Engineer: The target is a bacterial HTH hxlR-type domain-containing protein: MDKNKKYNCFFEFTLDIVGGKWKPIILYYINIRSVARHSELKRFIPSINERMLTRQLRELEDDKLIERKVYPVVPPKVEYRLTEYGKSLIPILKSLVLWGKDYAKAIKFDNFKMEFPEN

The starting design is an 89-residue minibinder: DLEKMNEAYEFIMNFFKNMDKKYKDPEELEAARKEAEARIKILEKVKKKYEAQEGDEDAKDAAMYTNALIYHLQDILEEIEKAQAKLAQ

Co-folded model of the target and the binder:
């Protein structure tokens, strides 16, 4: 979210926080895994490059939709999980998935990998 | 290595949180530039250490996370360069 921006409506504000190609996908996959590491997210979303994944995670954490947990082990272990606000978005994202499934059926689009249950 | 990663992360988050207000002073910008450059050098060594541990999935993840911190610091350097150029006008 841009703290200096004046938004025309709440929908514009919402999209600035969780819009775009990657943030909804990242939030959805963290939910599926409950906890995800940086390397796991890159593997789940291979089309995102590492620098973009890095920026998206920082912005999601700054907006408090995900949190980072650091374990004092060797090598260092860093995990991401959804906050309560991040979790509150999941029903909305699931509704988008259902819409997408119905739409794909309607246009007879079937080019899906389906590597995870509920994808 | 954990302490170095955490210190870098705190610097990164603080920079982006305060970029519009705090970093209009040429001296503060130069100090931030020097800190970002110094932290990149430290983290490159940490990344190389874990990249050398072939077949260790935890080390691979640590190397990728360290590289992500380096990407953040490089983004900071780009923003500082833009800000310094603007102040020089």
């Amino acid at each position: 979210m841009d703290k200096n921006k004046k938004y025309n409506c709440f929908f514009e504000f919402t999209l600035d926080i969780v819009g775009g190609k990657w943030k909804p996908i990242i939030l959805y996959y963290i939910n599926i895994r409950s906890v995800a590491r940086h390397s796991e997210l890159k593997r789940f979303i291979p089309s995102i490059n590492e620098r973009m994944l890095t920026r998206q995670l920082r912005e999601l954490e700054d907006d408090k939709l995900i949190e980072r947990k650091v374990y004092p082990v060797v090598p260092p272990k860093v995990e991401y999980r959804l906050t309560e606000y991040g979790k509150s978005l999941i029903p909305i994202l699931k509704s988008l998935v259902l819409w997408g499934k119905d739409y794909a059926k309607a246009i007879k689009f079937d080019n899906f990998k389906m590597e995870f249950p509920e994808n | 290595d954990l302490e170095k990663m955490n210190e870098a992360y705190e610097f990164i988050m603080n920079f982006f949180k305060n970029m519009d207000k705090k970093y209009k002073d040429p001296e503060e910008l130069e100090a931030a530039r020097k800190e970002a450059e110094a932290r990149i050098k430290i983290l490159e060594k940490v990344k190389k250490k874990y990249e050398a541990q072939e077949g260790d999935e935890d080390a691979k993840d640590a190397a990728m996370y360290t590289n992500a911190l380096i990407y953040h610091l490089q983004d900071i350097l780009e923003e500082i360069e833009k800000a310094q150029a603007k102040l020089a006008q």

Where do they meet?

Analyst: Binder helices 1 and 3 make most of the contacts. The site includes a target helix bearing E50, R51, T54, R55, R58, E61 and D62, a patch around R37 and S39, and the strands and proline-rich loop from R68 to V78. Structures and effects alike are computed, not measured, with each effect reflecting how a predicted interface is rated.

Engineer: What does Y65D do?

Analyst: Binder Y65, on helix 3, hydrogen-bonds to target R68 and rests against R68 and V78. The substitution is predicted to be beneficial, and this mutant becomes the working design. The aspartate still touches V78 and forms a salt bridge with target R37. Binder D58 loses its own bridge to R37, and binder D61 loses some contact with target S39, so the new charge pair seems worth those costs.

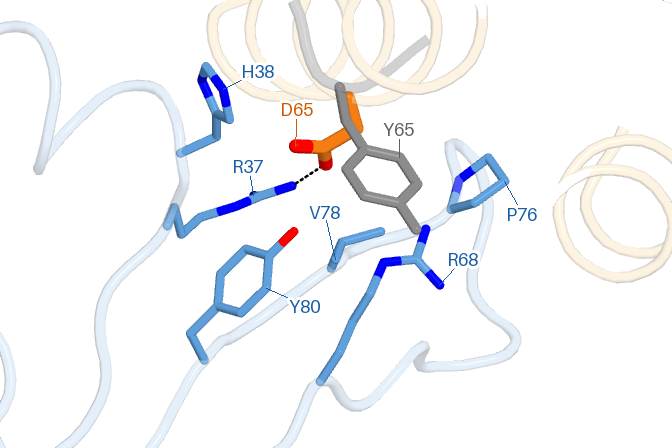
Y65D is shown near target R37, R68 and V78, with the old side chain gray, the new one orange and target residues blue. Here and below, any dashes link polar atoms that lie close in one sampled model; the text goes by what most predictions agree on, which may be fewer bonds.

Engineer: And A62E, on the same helix?

Analyst: Binder A62 sits against target P75. This mutant scores far below the working design. It cannot be placed on the target with confidence, so its contacts are unknown, but a long, charged side chain may fit poorly against the proline loop.

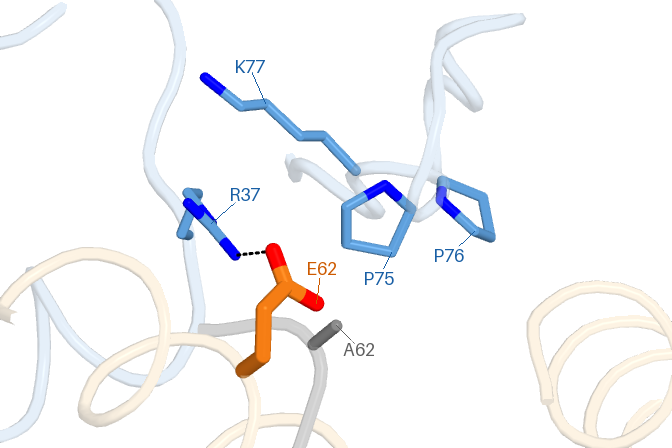
A62E is shown with target R37, P75, P76 and K77.

Engineer: How does D20E fare?

Analyst: Binder D20, on helix 1, hydrogen-bonds to target N4. The change is predicted to be neutral and is not kept. Glutamate makes the same bond, suggesting that either length serves.

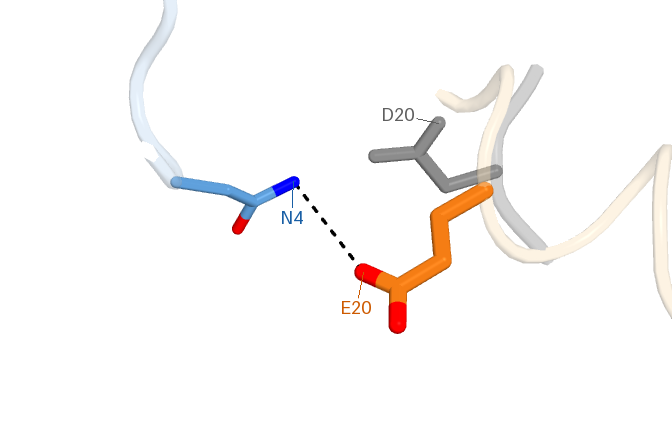
D20E appears beside target N4.

Engineer: What about N67Y?

Analyst: In the working design, N67 on helix 3 only grazes target E50. Tyrosine is predicted to be strongly deleterious. It finds no lasting target contact, while binder M64 shifts from target S39 to E50 and binder D65 gains a hydrogen bond to the backbone of target V78. These changes do not readily explain so large a drop.

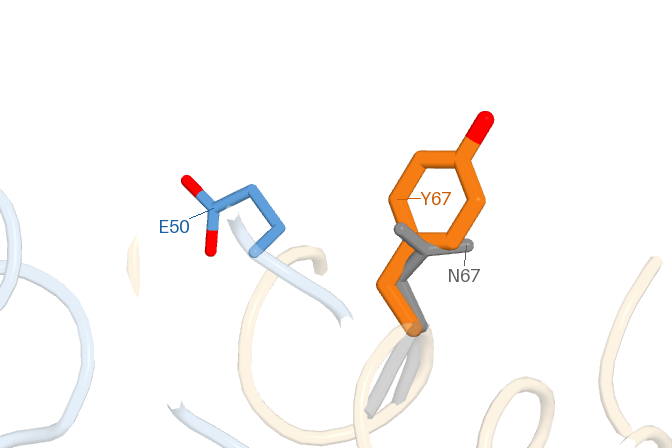
N67Y is drawn with target E50.

Engineer: What happens with D65I?

Analyst: Binder D65 pairs with target R37 and touches V78. The mutant scores far below the working design, so aspartate stays. Isoleucine keeps the V78 contact but cannot form the salt bridge, and binder D58 and D61 recover their earlier contacts. Since both tyrosine and isoleucine touch V78 yet score below aspartate, the negative charge is probably what matters.

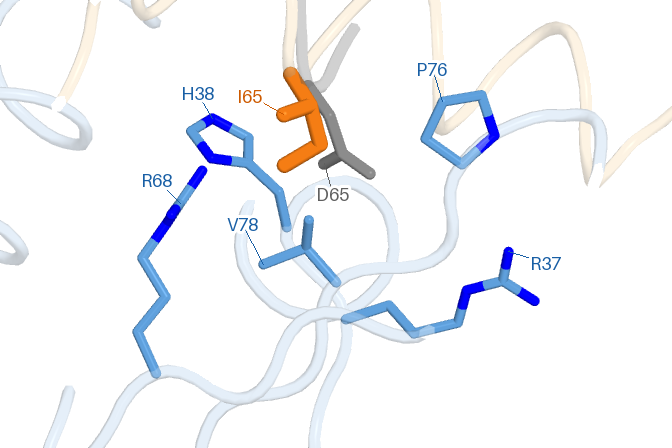
D65I is shown among target R37, R68 and V78.

Engineer: And L2D, at the start of helix 1?

Analyst: Binder L2 nestles against target V70, P72 and P76. The prediction is strongly deleterious. No reliable bound arrangement emerges, perhaps because a short carboxylate would have to shed water to lie on this nonpolar patch.

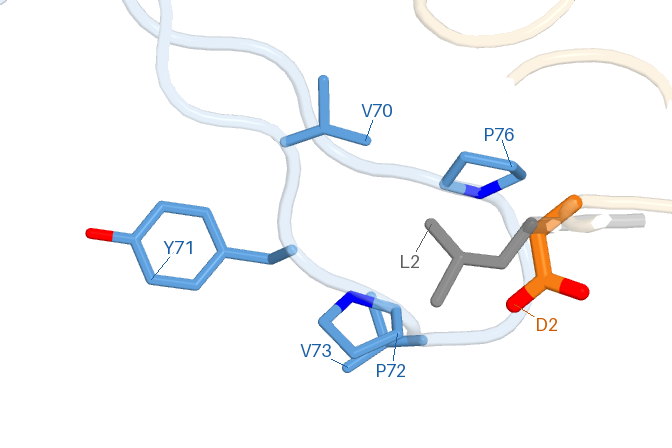
L2D appears with target V70, P72 and P76.

Engineer: What does F16L do?

Analyst: Binder F16, on helix 1, lies against target R58. Leucine scores far below phenylalanine. It still touches R58, so the contacts alone do not explain the loss. One possibility is that an aromatic ring interacts with arginine's flat, charged end in a way leucine cannot.

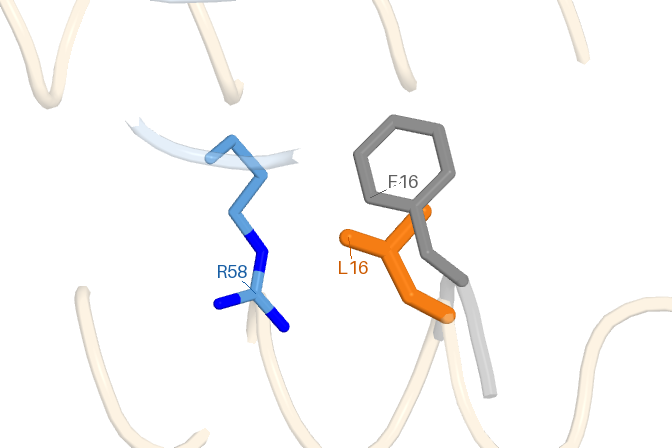
F16L is shown beside target R58.

Engineer: How about A62Y?

Analyst: The binder still has alanine here, against target P75. Tyrosine is predicted to be strongly deleterious and leaves the binder's placement uncertain. With an acidic and an aromatic replacement faring alike, lack of room is the likeliest shared cause.

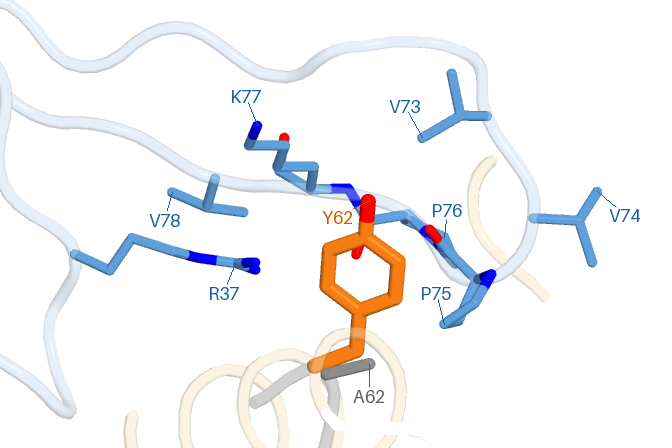
A62Y is laid onto the earlier design's pose, with target R37 and V73 through V78.

Engineer: What comes of E78Y?

Analyst: Binder E78, on helix 3, forms a salt bridge with target R51. The mutant scores below the working design. Tyrosine makes no consistent target contact, and although binder Q74 gains a hydrogen bond to R51, that apparently does not replace the charge pair.

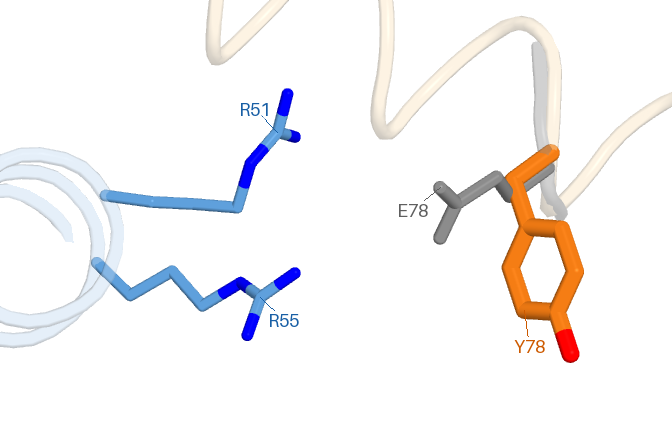
E78Y is drawn with target R51 and R55.

Engineer: And H72D?

Analyst: Binder H72, on helix 3, leans on target T54 and R58. This mutant scores above the working design and replaces it, carrying Y65D along. The aspartate stays against R58 and now forms a salt bridge with it. Binder D75 also gains a bridge to R58, and binder Y71 picks up target T54. An acid likely suits this arginine-rich surface better than a mostly uncharged histidine.

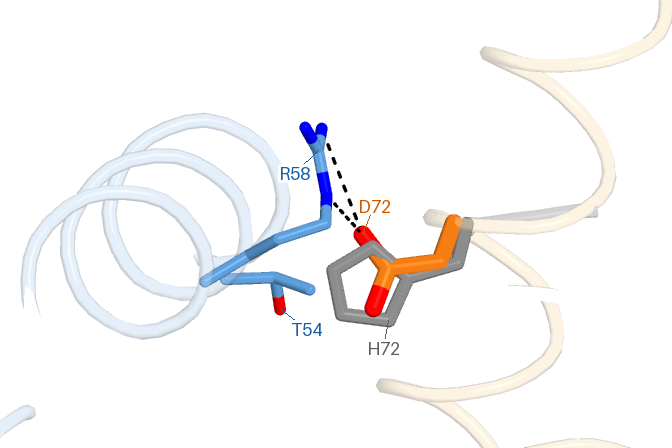
H72D appears with target T54 and R58.

Engineer: How does E78D compare?

Analyst: Binder E78 still pairs with target R51. Shortening it is predicted to be neutral, and glutamate stays. Aspartate preserves the bridge that tyrosine loses, which suggests that charge matters more than reach here.

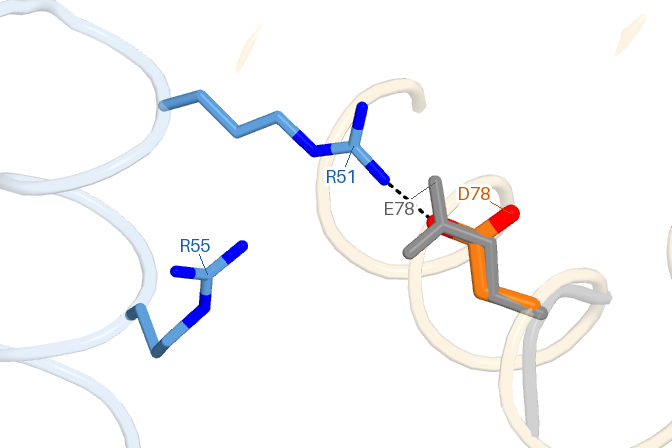
E78D is shown near target R51 and R55.

Engineer: What about A68Q?

Analyst: Binder A68, on helix 3, touches target T54. Glutamine is predicted to be deleterious. It keeps that contact and adds a hydrogen bond to target Y80, so no lost contact accounts for the result. Fitting a larger polar group into this space may cost more than the bond returns.

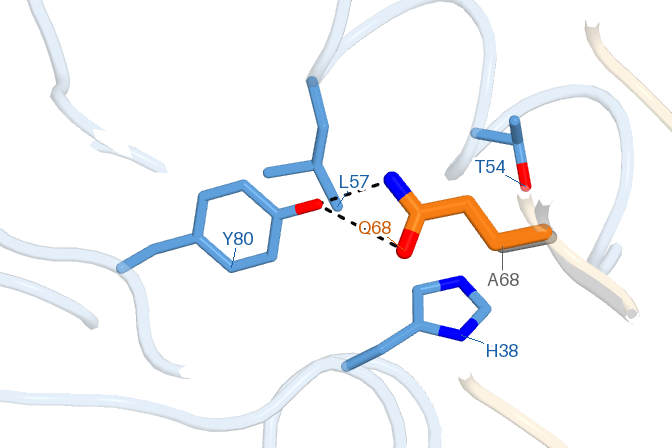
A68Q is drawn among target H38, T54, L57 and Y80.

Engineer: What does R39H do?

Analyst: Binder R39, on helix 2, has no regular partner on the target. The mutant scores about level with the working design and is not kept. Histidine has no partner either, which probably explains the indifference.

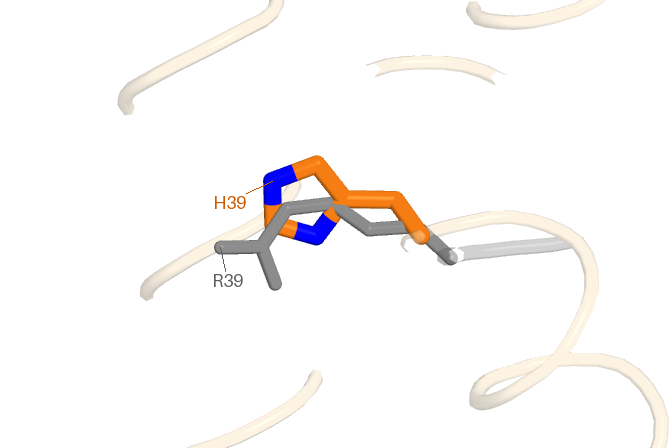
R39H is shown with no target residue close enough to draw.

Engineer: And D75Y?

Analyst: Binder D75, on helix 3, now forms salt bridges with target R51, R55 and R58. With tyrosine, the design scores far below the working one. The ring rests on R55, but the bridges vanish, and binder M13 and A68 lose touch with target E61 and T54, respectively. This arginine cluster appears to need a countercharge.

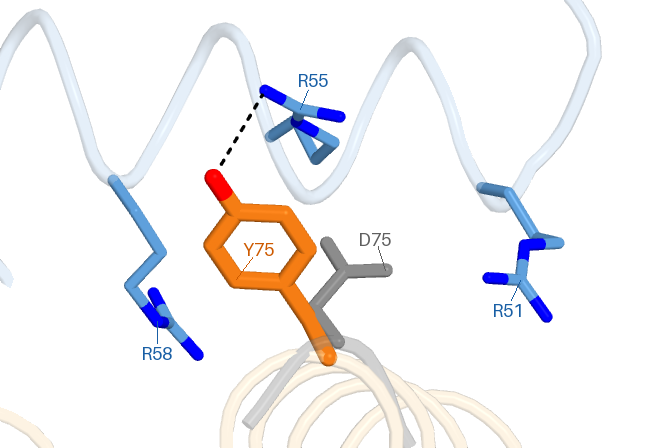
D75Y appears with target R51, R55 and R58.

Engineer: How does L2I fare?

Analyst: Binder L2 covers target V70, P72 and P76. This swap is predicted to be neutral, so leucine remains. Isoleucine holds V70 and P72, though not P76. Set beside L2D, this suggests that nonpolar character counts for more than exact shape.

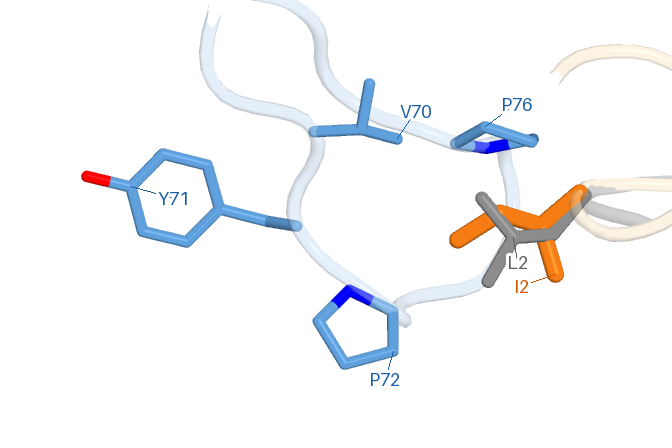
L2I is shown near target V70, Y71, P72 and P76.

Engineer: What happens with M13R?

Analyst: In the working design, M13 on helix 1 lies against target E61. Arginine is predicted to be beneficial and is carried forward. It keeps that contact and adds salt bridges to target E61 and D62, while binder L2 slips off target V70. Its long chain plausibly preserves methionine's packing while delivering a positive charge to this acidic patch.

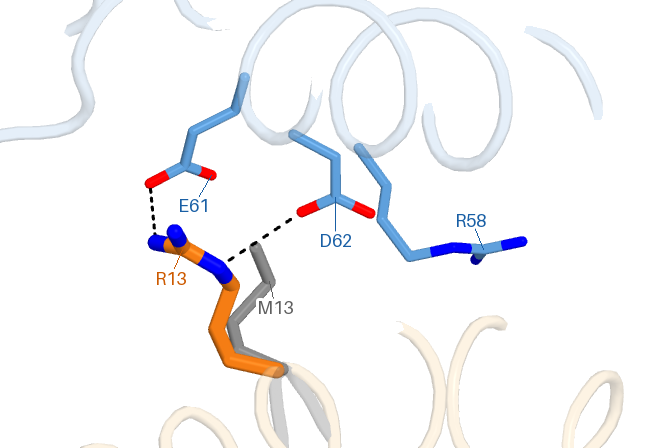
M13R is drawn with target R58, E61 and D62.

Engineer: What about E28A?

Analyst: Binder E28, on helix 2, makes no sustained contact with the target. The predicted effect is neutral, and the working design is unchanged. Alanine also stays clear of the target, so the interface probably has little use for this charge.

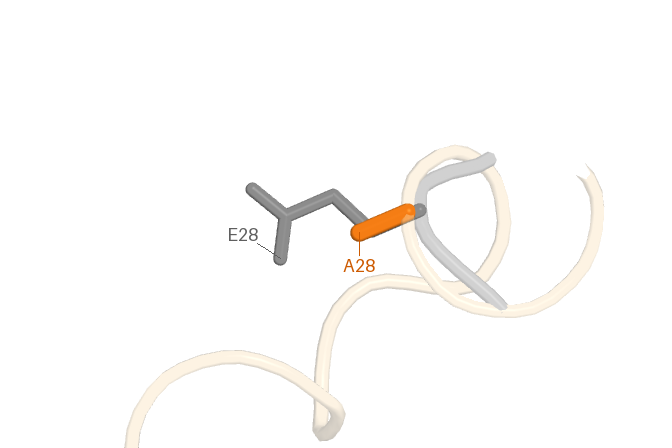
E28A appears with no target residue near enough to include.

Engineer: And M19L?

Analyst: Binder M19 is on helix 1 but does not steadily engage the target. Leucine scores about the same and is not adopted. It does not engage the target either, and binder L2 regains target V70 without evident benefit, so that contact may be dispensable.

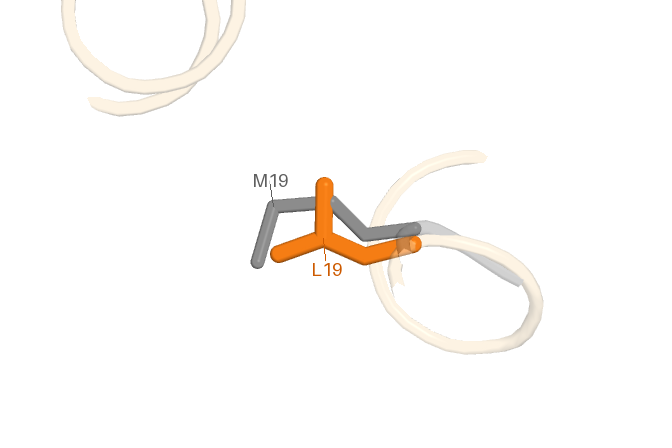
M19L is pictured with no target residue within drawing range.

Engineer: What does N6E do?

Analyst: Binder N6, on helix 1, just brushes target V70. The substitution is predicted to be neutral, and asparagine stays. Glutamate settles against V70 and forms a salt bridge with target R68, so the contacts leave the lack of gain unexplained. The cost of taking the charges out of water may offset their pairing.

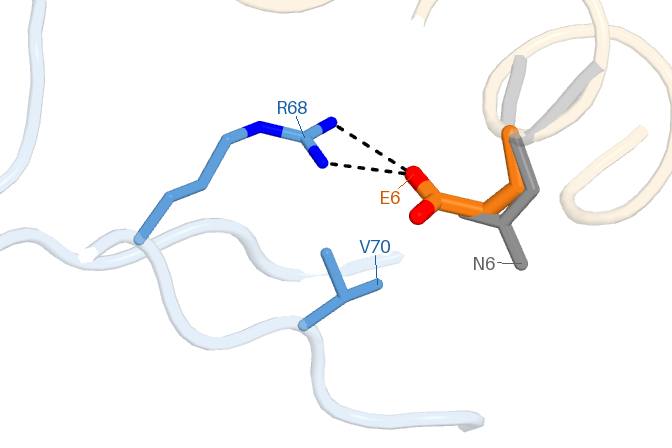
N6E is shown beside target R68 and V70.

Engineer: Which design comes out best overall?

Analyst: The one combining Y65D, H72D and M13R, which scores far above the start and has a confidently predicted interface. Its sequence is: DLEKMNEAYEFIRNFFKNMDKKYKDPEELEAARKEAEARIKILEKVKKKYEAQEGDEDAKDAAMDTNALIYDLQDILEEIEKAQAKLAQ

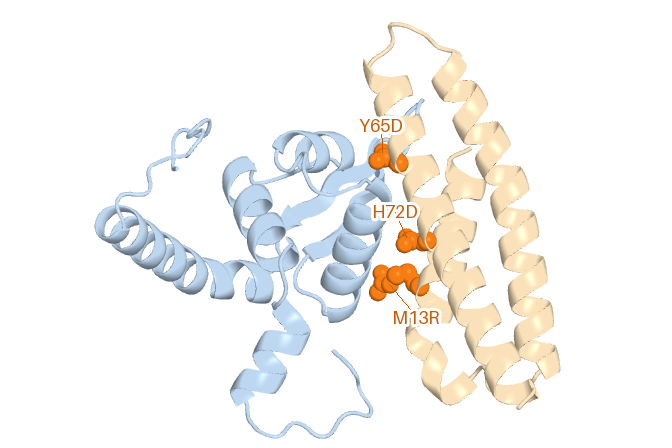
The whole final complex shows the target in pale blue and the binder in pale orange, with the side chains from M13R, Y65D and H72D as orange spheres.

Engineer: So what does this target want from a binder?

Analyst: The predictions favor charges matched to each part of the site. On binder helix 3, that means acids: D65 facing target R37, D72 facing R58, D75 among R51, R55 and R58, and either glutamate or aspartate at 78 facing R51. On helix 1, they favor arginine at 13, opposite target E61 and D62.

They also favor leucine or isoleucine at binder position 2 near target P72, phenylalanine over leucine at 16 against target R58, and small alanines at 62 and 68 against target P75 and T54.

They disfavor an acid at binder position 2, larger side chains at 62 and 68, tyrosine at 67, and uncharged replacements for the acids at 65, 75 and 78. The substitutions at 19, 28 and 39, away from the interface, change little. An added contact is also no guarantee of a predicted gain: the salt bridge from binder E6 comes with a neutral result, and the hydrogen bond from binder Q68 with a deleterious one.